The target is TniB, a bacterial protein.

Target sequence: MLPVWEANDDCCSLLASFAASLPLRRPSPIATLDMARYLLTRSEGTIGELAHLLMAAAIVAVESGEEAINHRTLSMAC

Starting minibinder sequence: SSEEKADKSMELAERLARAAKSRSKEELEKMLKNKEEAIDNFDFEKFKSKSDAEDIKEFFSLIRRIYKRLLEER

The predicted pose of the binder on its target:
């Protein structure tokens, strides 16, 4: 059984760092508890799937010109 | 399965690099400098699981590879 991440301040800190590392022109407003809950549900609480999801959203964000990970680009990712 | 996940990560990184190909060298260098500072300041000691810390490190390694590839193409 793999550890399951919880939507807490540490998770928000991780999300801020992941988003800040991506090659996007605009800030990605994902370091909130609500977004953390959403992302953990989508990623089933694993870092690997979270990384895949954020990279997929980043691809959409660049291709669409939106240049940010947000609810819209996340919903368009896979 | 480990190989399949690594292949997916690499595929996504390559797609992201291709999507970001139009960025100028100056923009990429500025982004990389700012992002390396954020990555270098990340506190891995917060995380109880060594497995999670290694997954986080692997993500940042992929991101650095994306920037390296983009800068090489300049």
């Amino acid at each position: 059984m793999l550890p399951v991440w919880e939507a807490n301040d540490d998770c928000c800190s991780l999300l801020a760092s992941f988003a800040a590392s991506l090659p996007l022109r605009r800030p990605s407003p994902i370091a909130t508890l609500d977004m953390a809950r959403y992302l953990l549900t989508r990623s089933e609480g694993t870092i690997g799937e979270l990384a895949h999801l954020l990279m997929a959203a980043a691809i959409v964000a660049v291709e669409s010109g939106e240049e940010a990970i947000n609810h819209r680009t996340l919903s368009m990712a896979c | 399965s480990s190989e399949e996940k690594a292949d997916k990560s690499m595929e996504l990184a390559e797609r992201l690099a291709r999507a970001a190909k139009s960025r100028s060298k100056e923009e990429l260098e500025k982004m990389l400098k700012n992002k390396e500072e954020a990555i270098d300041n990340f506190d891995f000691e917060k995380f109880k699981s060594k497995s999670d810390a290694e997954d986080i490190k692997e993500f940042f390694s992929l991101i650095r590879r994306i920037y390296k590839r983009l800068l090489e193409e300049r």

Every structure and binding outcome discussed here is a computational prediction, not a measurement.

The first variant changes isoleucine 39 to valine in the binder's second helix, and it is predicted to bind more tightly. Neither side chain makes steady contact with TniB, so any benefit is probably indirect. Elsewhere, the binder gains hydrogen bonds from its Lys5 backbone to target His52 and from its Tyr67 to the backbone of target Leu22. A small shift in how the helices sit could be responsible. This variant becomes the incumbent, the design to beat.

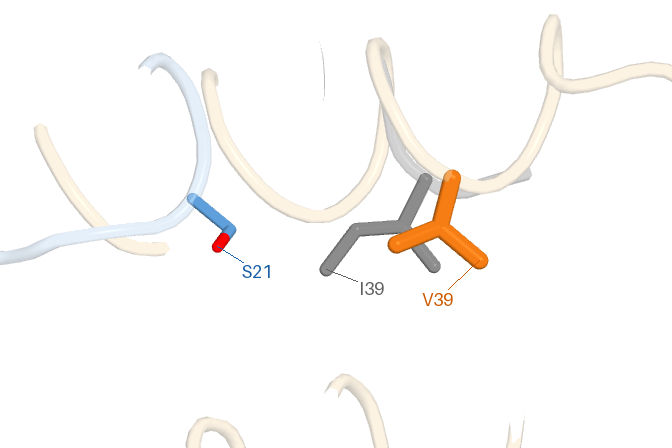
Isoleucine 39 to valine near target Ser21, with the old side chain gray, the new one orange and target residues blue. Each close-up shows one of several predicted models, with close polar atoms joined by dashes; some don't hold up in repeat predictions, and the text doesn't count them.

Changing leucine 16 to phenylalanine, in the first helix, is predicted to diminish binding sharply. The leucine rests against target Pro23, Ala58 and Ile59. The ring keeps these partners and adds target Met55 and Val62, but the hydrogen bonds just gained disappear. A rigid aromatic group may be too bulky here, touching more surface while disturbing the fit. Leu16 stays.

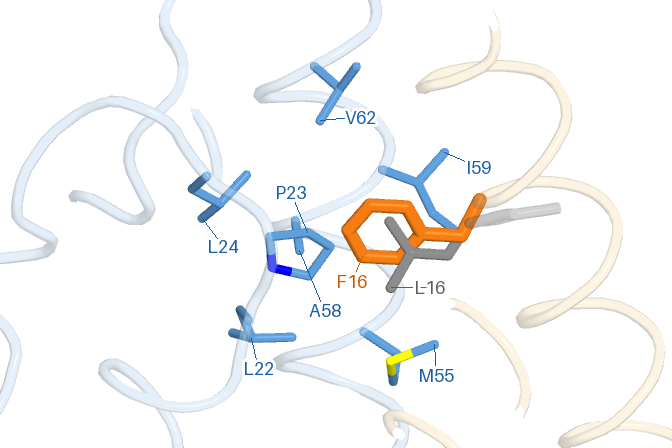
Leucine 16 to phenylalanine among target Pro23, Met55, Ala58, Ile59 and Val62.

The next variant combines leucine 16 to valine, phenylalanines 42 and 47 to isoleucine in the loop after the second helix, and isoleucine 56 to lysine in the third helix. Predicted affinity falls steeply. Val16 trades target Ala58 for Met55, and both loop residues let go of target Leu14. Lys56 loses target Phe18 and Ile47, bringing a charge alongside target Trp5 and Leu14. Poorer hydrophobic coverage is a plausible cause, though no single substitution can be blamed.

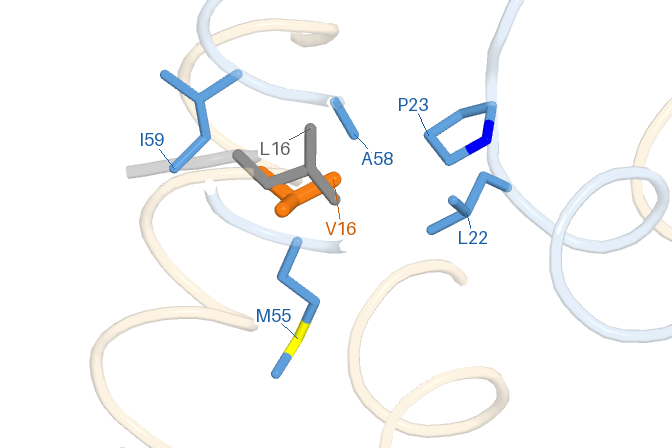
Leucine 16 to valine beside target Pro23, Met55, Ala58 and Ile59.

With leucine 12 to phenylalanine in the first helix and phenylalanine 59 to tryptophan in the third, the modelled interaction gets much weaker. Phe12 touches the same target residues as the leucine: His52, Met55 and Ala56. Trp59 retains target Phe18, Leu22, Ala51 and Met55, reaches Leu54 and hydrogen-bonds to Ser21. The contacts alone do not explain the loss, but one or both larger rings may crowd a site that is already well filled.

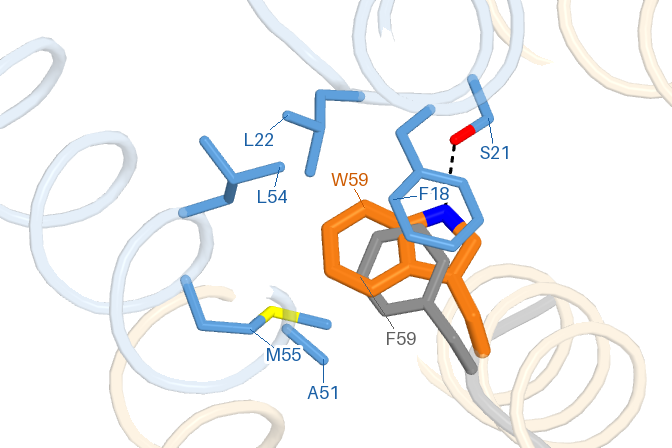
Phenylalanine 59 to tryptophan among target Phe18, Ser21, Leu22, Ala51, Leu54 and Met55.

Alanine 20 to tyrosine, late in the first helix, underperforms badly in silico. The alanine only grazes target Pro23 and Val62, whereas the tyrosine lies against both. Meanwhile, binder Leu16 loses target Pro23, and binder Arg23 loses its packing with target Arg25 and Val62. The ring seems to win its place at its neighbours' expense, and the incumbent keeps alanine.

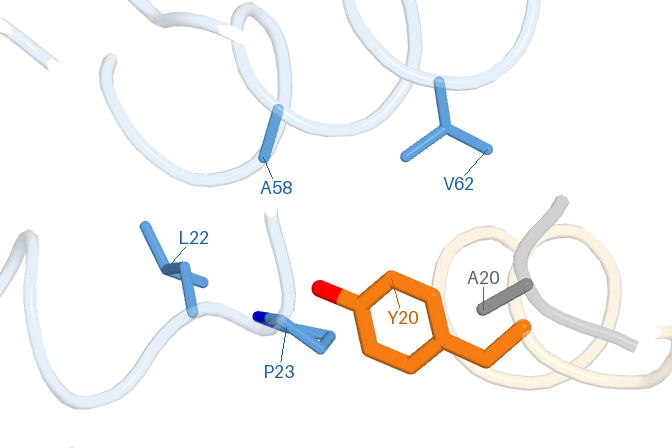
Alanine 20 to tyrosine beside target Pro23 and Val62.

A variant carrying isoleucine 56 to valine and phenylalanine 59 to isoleucine is predicted to bind more weakly. Both substitutions shrink side chains in the third helix. Val56 holds target Leu14 and Ile47 but no longer reaches Phe18, while the new isoleucine keeps target Phe18 and Ala51 but gives up Leu22 and Met55. The chemistry is still nonpolar, so underfilling is the likely problem.

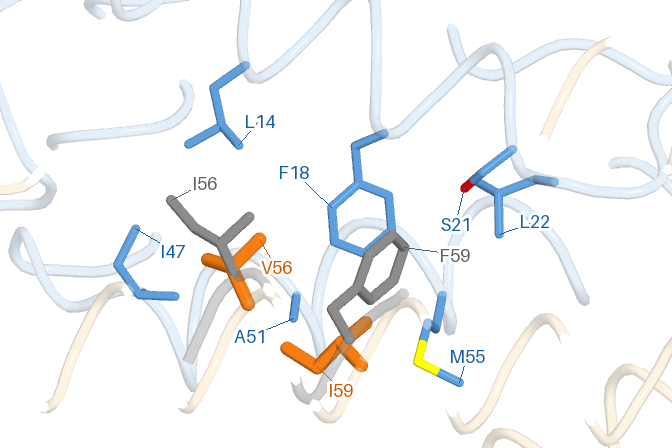
Phenylalanine 59 to isoleucine and isoleucine 56 to valine, facing target Leu14, Phe18, Leu22, Ile47, Ala51 and Met55.

Next come leucine 12 to valine, arginine 15 to alanine, arginine 23 to phenylalanine and phenylalanine 59 to histidine, which together are predicted to diminish binding greatly. In the first helix, Val12 loses target His52 and Ala56, though Ala15 still touches target Ile59. In the following loop, Phe23 cannot keep arginine's salt bridge to target Glu67 or its hydrogen bond to the target's Pro23 backbone. His59 puts a polar ring against a largely hydrophobic surface and loses target Leu22. Any of these losses could contribute.

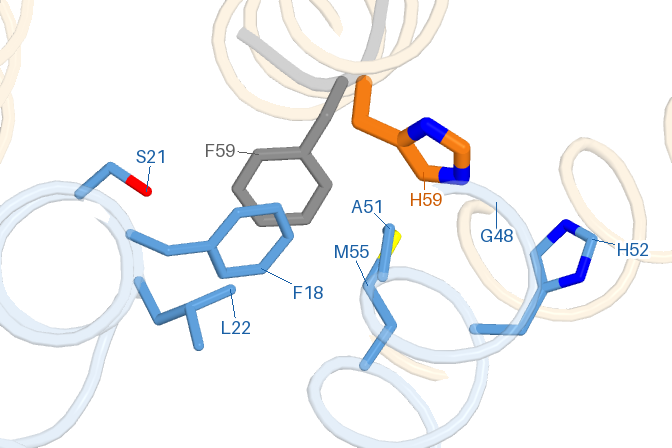
Phenylalanine 59 to histidine near target Phe18, Leu22, Ala51, His52 and Met55.

Predicted affinity also drops far below the incumbent's with alanine 20 to glycine, phenylalanine 42 to tyrosine, phenylalanine 59 to threonine and phenylalanine 60 to tyrosine. Gly20 makes no steady contact and may loosen its helix. Tyr42 adds target Ser13, and Tyr60, in the third helix, hydrogen-bonds to target Ser17 and the Phe18 backbone. Thr59, however, retains only target Phe18. The new polar contacts apparently cannot compensate for what is lost.

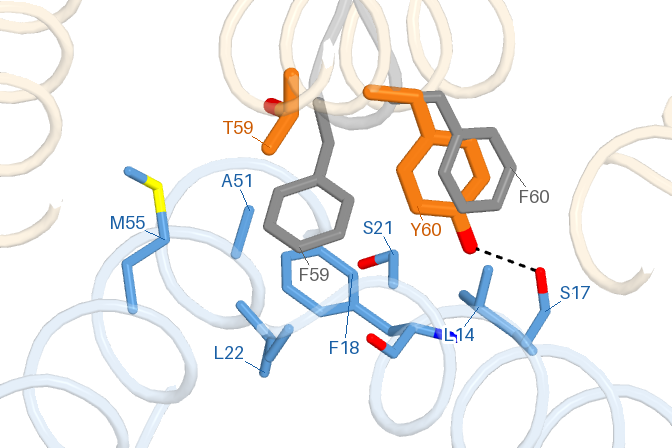
Phenylalanine 60 to tyrosine and phenylalanine 59 to threonine, near target Ser17, Phe18, Ser21, Leu22 and Met55.

Lysine 8 to isoleucine in the first helix accompanies aspartate 55 to tyrosine, phenylalanine 60 to methionine and leucine 62 to valine in the third. This variant is predicted to bind far more weakly. Ile8 still meets target His52, but the binder's hydrogen bonds to that histidine vanish. Tyr55 moves from target Ile47 to Gly48 and Ala51, and Val62 falls short of target Met55. Flexible Met60 only brushes target Ser17, abandoning Phe18 and Ser21, which suggests that a broad ring suits this spot better.

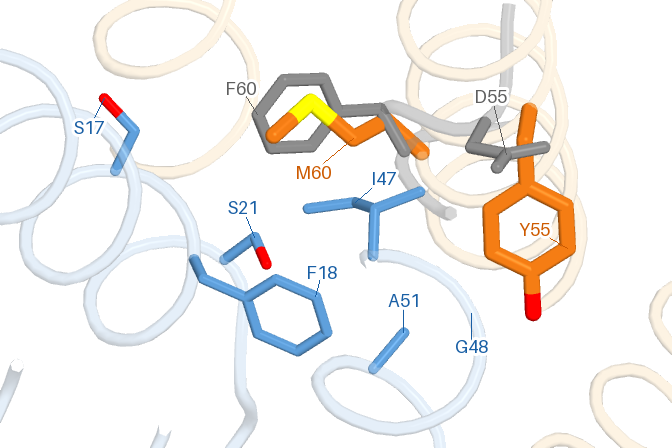
Phenylalanine 60 to methionine and aspartate 55 to tyrosine, near target Ser17, Phe18, Ser21, Ile47, Gly48 and Ala51.

Pairing arginine 23 to lysine with alanine 38 to valine is predicted to boost binding. Lys23 gives up the hydrogen bond to the target's Pro23 backbone but lies against that proline and preserves the salt bridge to target Glu67, despite the like charge of target Arg25 nearby. In the second helix, Val38 settles against target Ser17, which alanine only skimmed, and binder Asn34 gains a hydrogen bond to the backbone of target Ala20. Either substitution could be responsible, and both enter the incumbent.

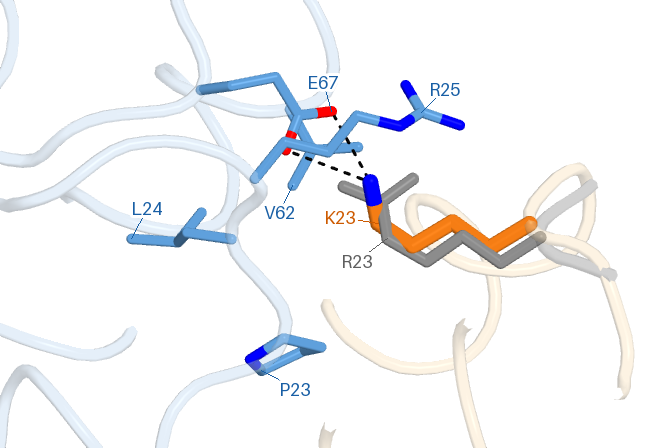
Arginine 23 to lysine near target Pro23, Arg25, Val62 and Glu67.

Leucine 12 to proline makes the modelled interaction weaker. The proline keeps target Met55 but loses His52 and Ala56, and binder Lys8 and Ser9 also release target His52. Proline lacks both leucine's reach and the backbone NH that a helix needs, so local distortion probably compounds the lost packing. Leu12 is retained.

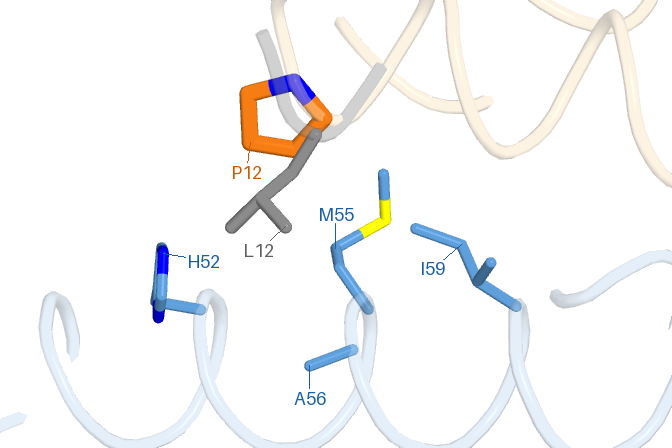
Leucine 12 to proline beside target His52, Met55 and Ala56.

The combination of arginine 15 to tyrosine and phenylalanine 47 to leucine underperforms the incumbent in silico. Tyr15 maintains contact with target Ile59 and adds a hydrogen bond to target Glu63. Leu47, though, has no steady partner, where the phenylalanine touched target Trp5. Binder Leu12 and Lys23 also lose some packing. The loop may need its aromatic ring, but the two effects cannot be separated.

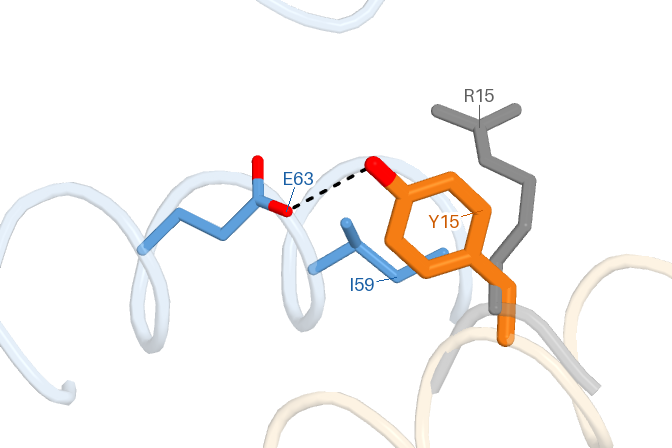
Arginine 15 to tyrosine beside target Ile59 and Glu63.

With alanine 13 to valine, alanine 20 to asparagine, lysine 35 to histidine and aspartate 55 to alanine, predicted affinity rises. In the first helix, Val13 remains at the margin of target Met55, while Asn20 spans target Pro23 and Val62 without, unlike tyrosine, costing binder Leu16 its proline contact. His35, in the second helix, turns simple contact with target Ser21 into a hydrogen bond. Ala55 still touches target Ile47 but removes a charge beside that nonpolar side chain. Each could help, and all four are carried forward.

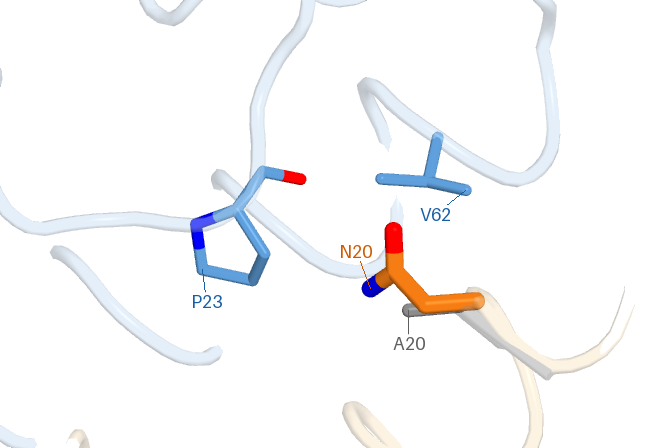
Alanine 20 to asparagine beside target Pro23 and Val62.

Asparagine 20 to valine, serine 49 to alanine, leucine 62 to asparagine and isoleucine 63 to valine leave predicted binding essentially unchanged. Val20 covers the same target residues as asparagine, hinting that size matters more than polarity there. Binder position 49, in a loop, stays clear of the target. In the third helix, Asn62 and Val63 both lose target Met55, though binder Phe59 regains it, perhaps compensating. The incumbent stands.

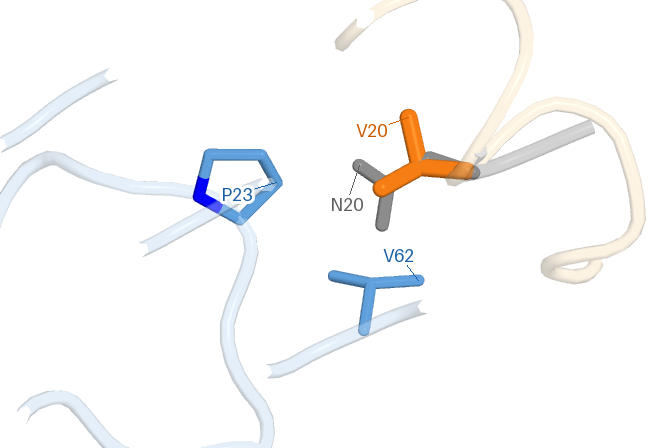
Asparagine 20 to valine beside target Pro23 and Val62.

Alanine 55 to leucine with tyrosine 67 to arginine, both in the third helix, is predicted to bind much more weakly. Leu55 still touches target Ile47, and Arg67 reproduces tyrosine's contact with target Pro23 and its hydrogen bonds to the backbone of target Ser21 and Leu22. Binder His35 loses its hydrogen bond, but so it did in the preceding variant. The contacts therefore offer little explanation, although extra bulk at 55 or a flexible, charged chain at 67 might be costly.

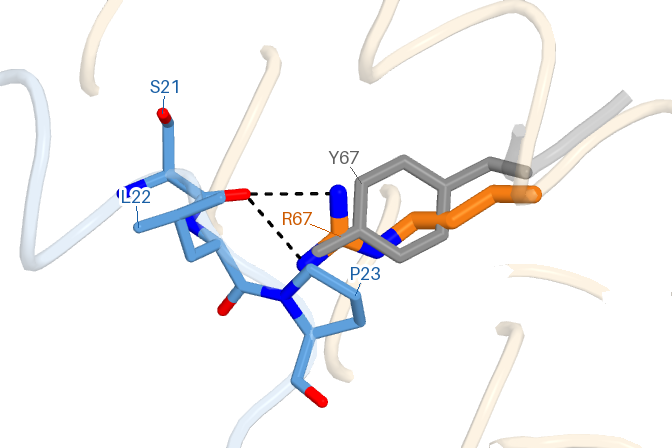
Tyrosine 67 to arginine alongside target Ser21, Leu22 and Pro23.

The modelled interaction weakens greatly with leucine 16 to glutamate, valine 38 to alanine, phenylalanine 60 to valine and tyrosine 67 to histidine. Glu16 brings a carboxylate to a nonpolar patch and keeps only target Ile59. Ala38 loses target Ser17, Val60 leaves target Phe18 and Ser21, and the shorter His67 forfeits tyrosine's backbone hydrogen bonds. All three helices give up contacts, so the damage is probably shared.

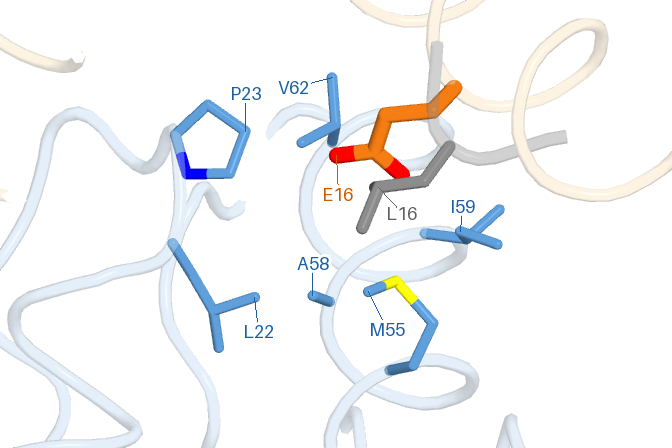
Leucine 16 to glutamate near target Pro23, Ala58 and Ile59.

The best design overall is thus the incumbent carrying Val13, Asn20, Lys23, His35, Val38, Val39 and Ala55. It is predicted to bind far more tightly than the starting minibinder, with a confidently modelled interface.

Final sequence: SSEEKADKSMELVERLARANKSKSKEELEKMLKNHEEVVDNFDFEKFKSKSDAEAIKEFFSLIRRIYKRLLEER

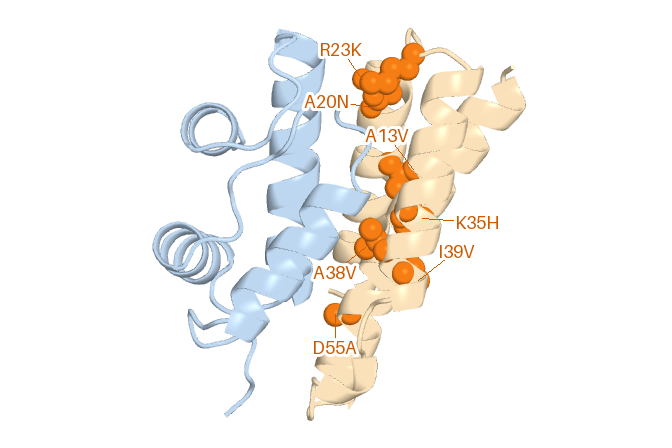
The final complex, with TniB pale blue, the binder pale orange and side chains that differ from the start as orange spheres.

The predictions favor a closely fitted hydrophobic interface. The binder's first helix needs mid-sized aliphatic side chains: Leu12 against target His52, Met55 and Ala56, and Leu16 against target Pro23, Ala58 and Ile59. Its Ile56, Phe59 and Phe60 surround target Phe18, while its loop rings Phe42 and Phe47 cover target Leu14. Much of this evidence comes from combined substitutions, so individual contributions remain uncertain.

Around that core, the favored binder has a positive charge at 23 for target Glu67, salt bridges from Glu27 to target Arg25 and from Lys46 to target Asp10, and hydrogen bonds from Ser9, Asn34, His35 and Tyr67. Modest side chains suit its positions 20, 38, 39 and 55, while 49, 62 and 63 appear tolerant. The models argue against large rings at 16 or 20, proline at 12, and shrinking, enlarging or adding charge to the core. Extra contacts alone are no guarantee of tighter predicted binding.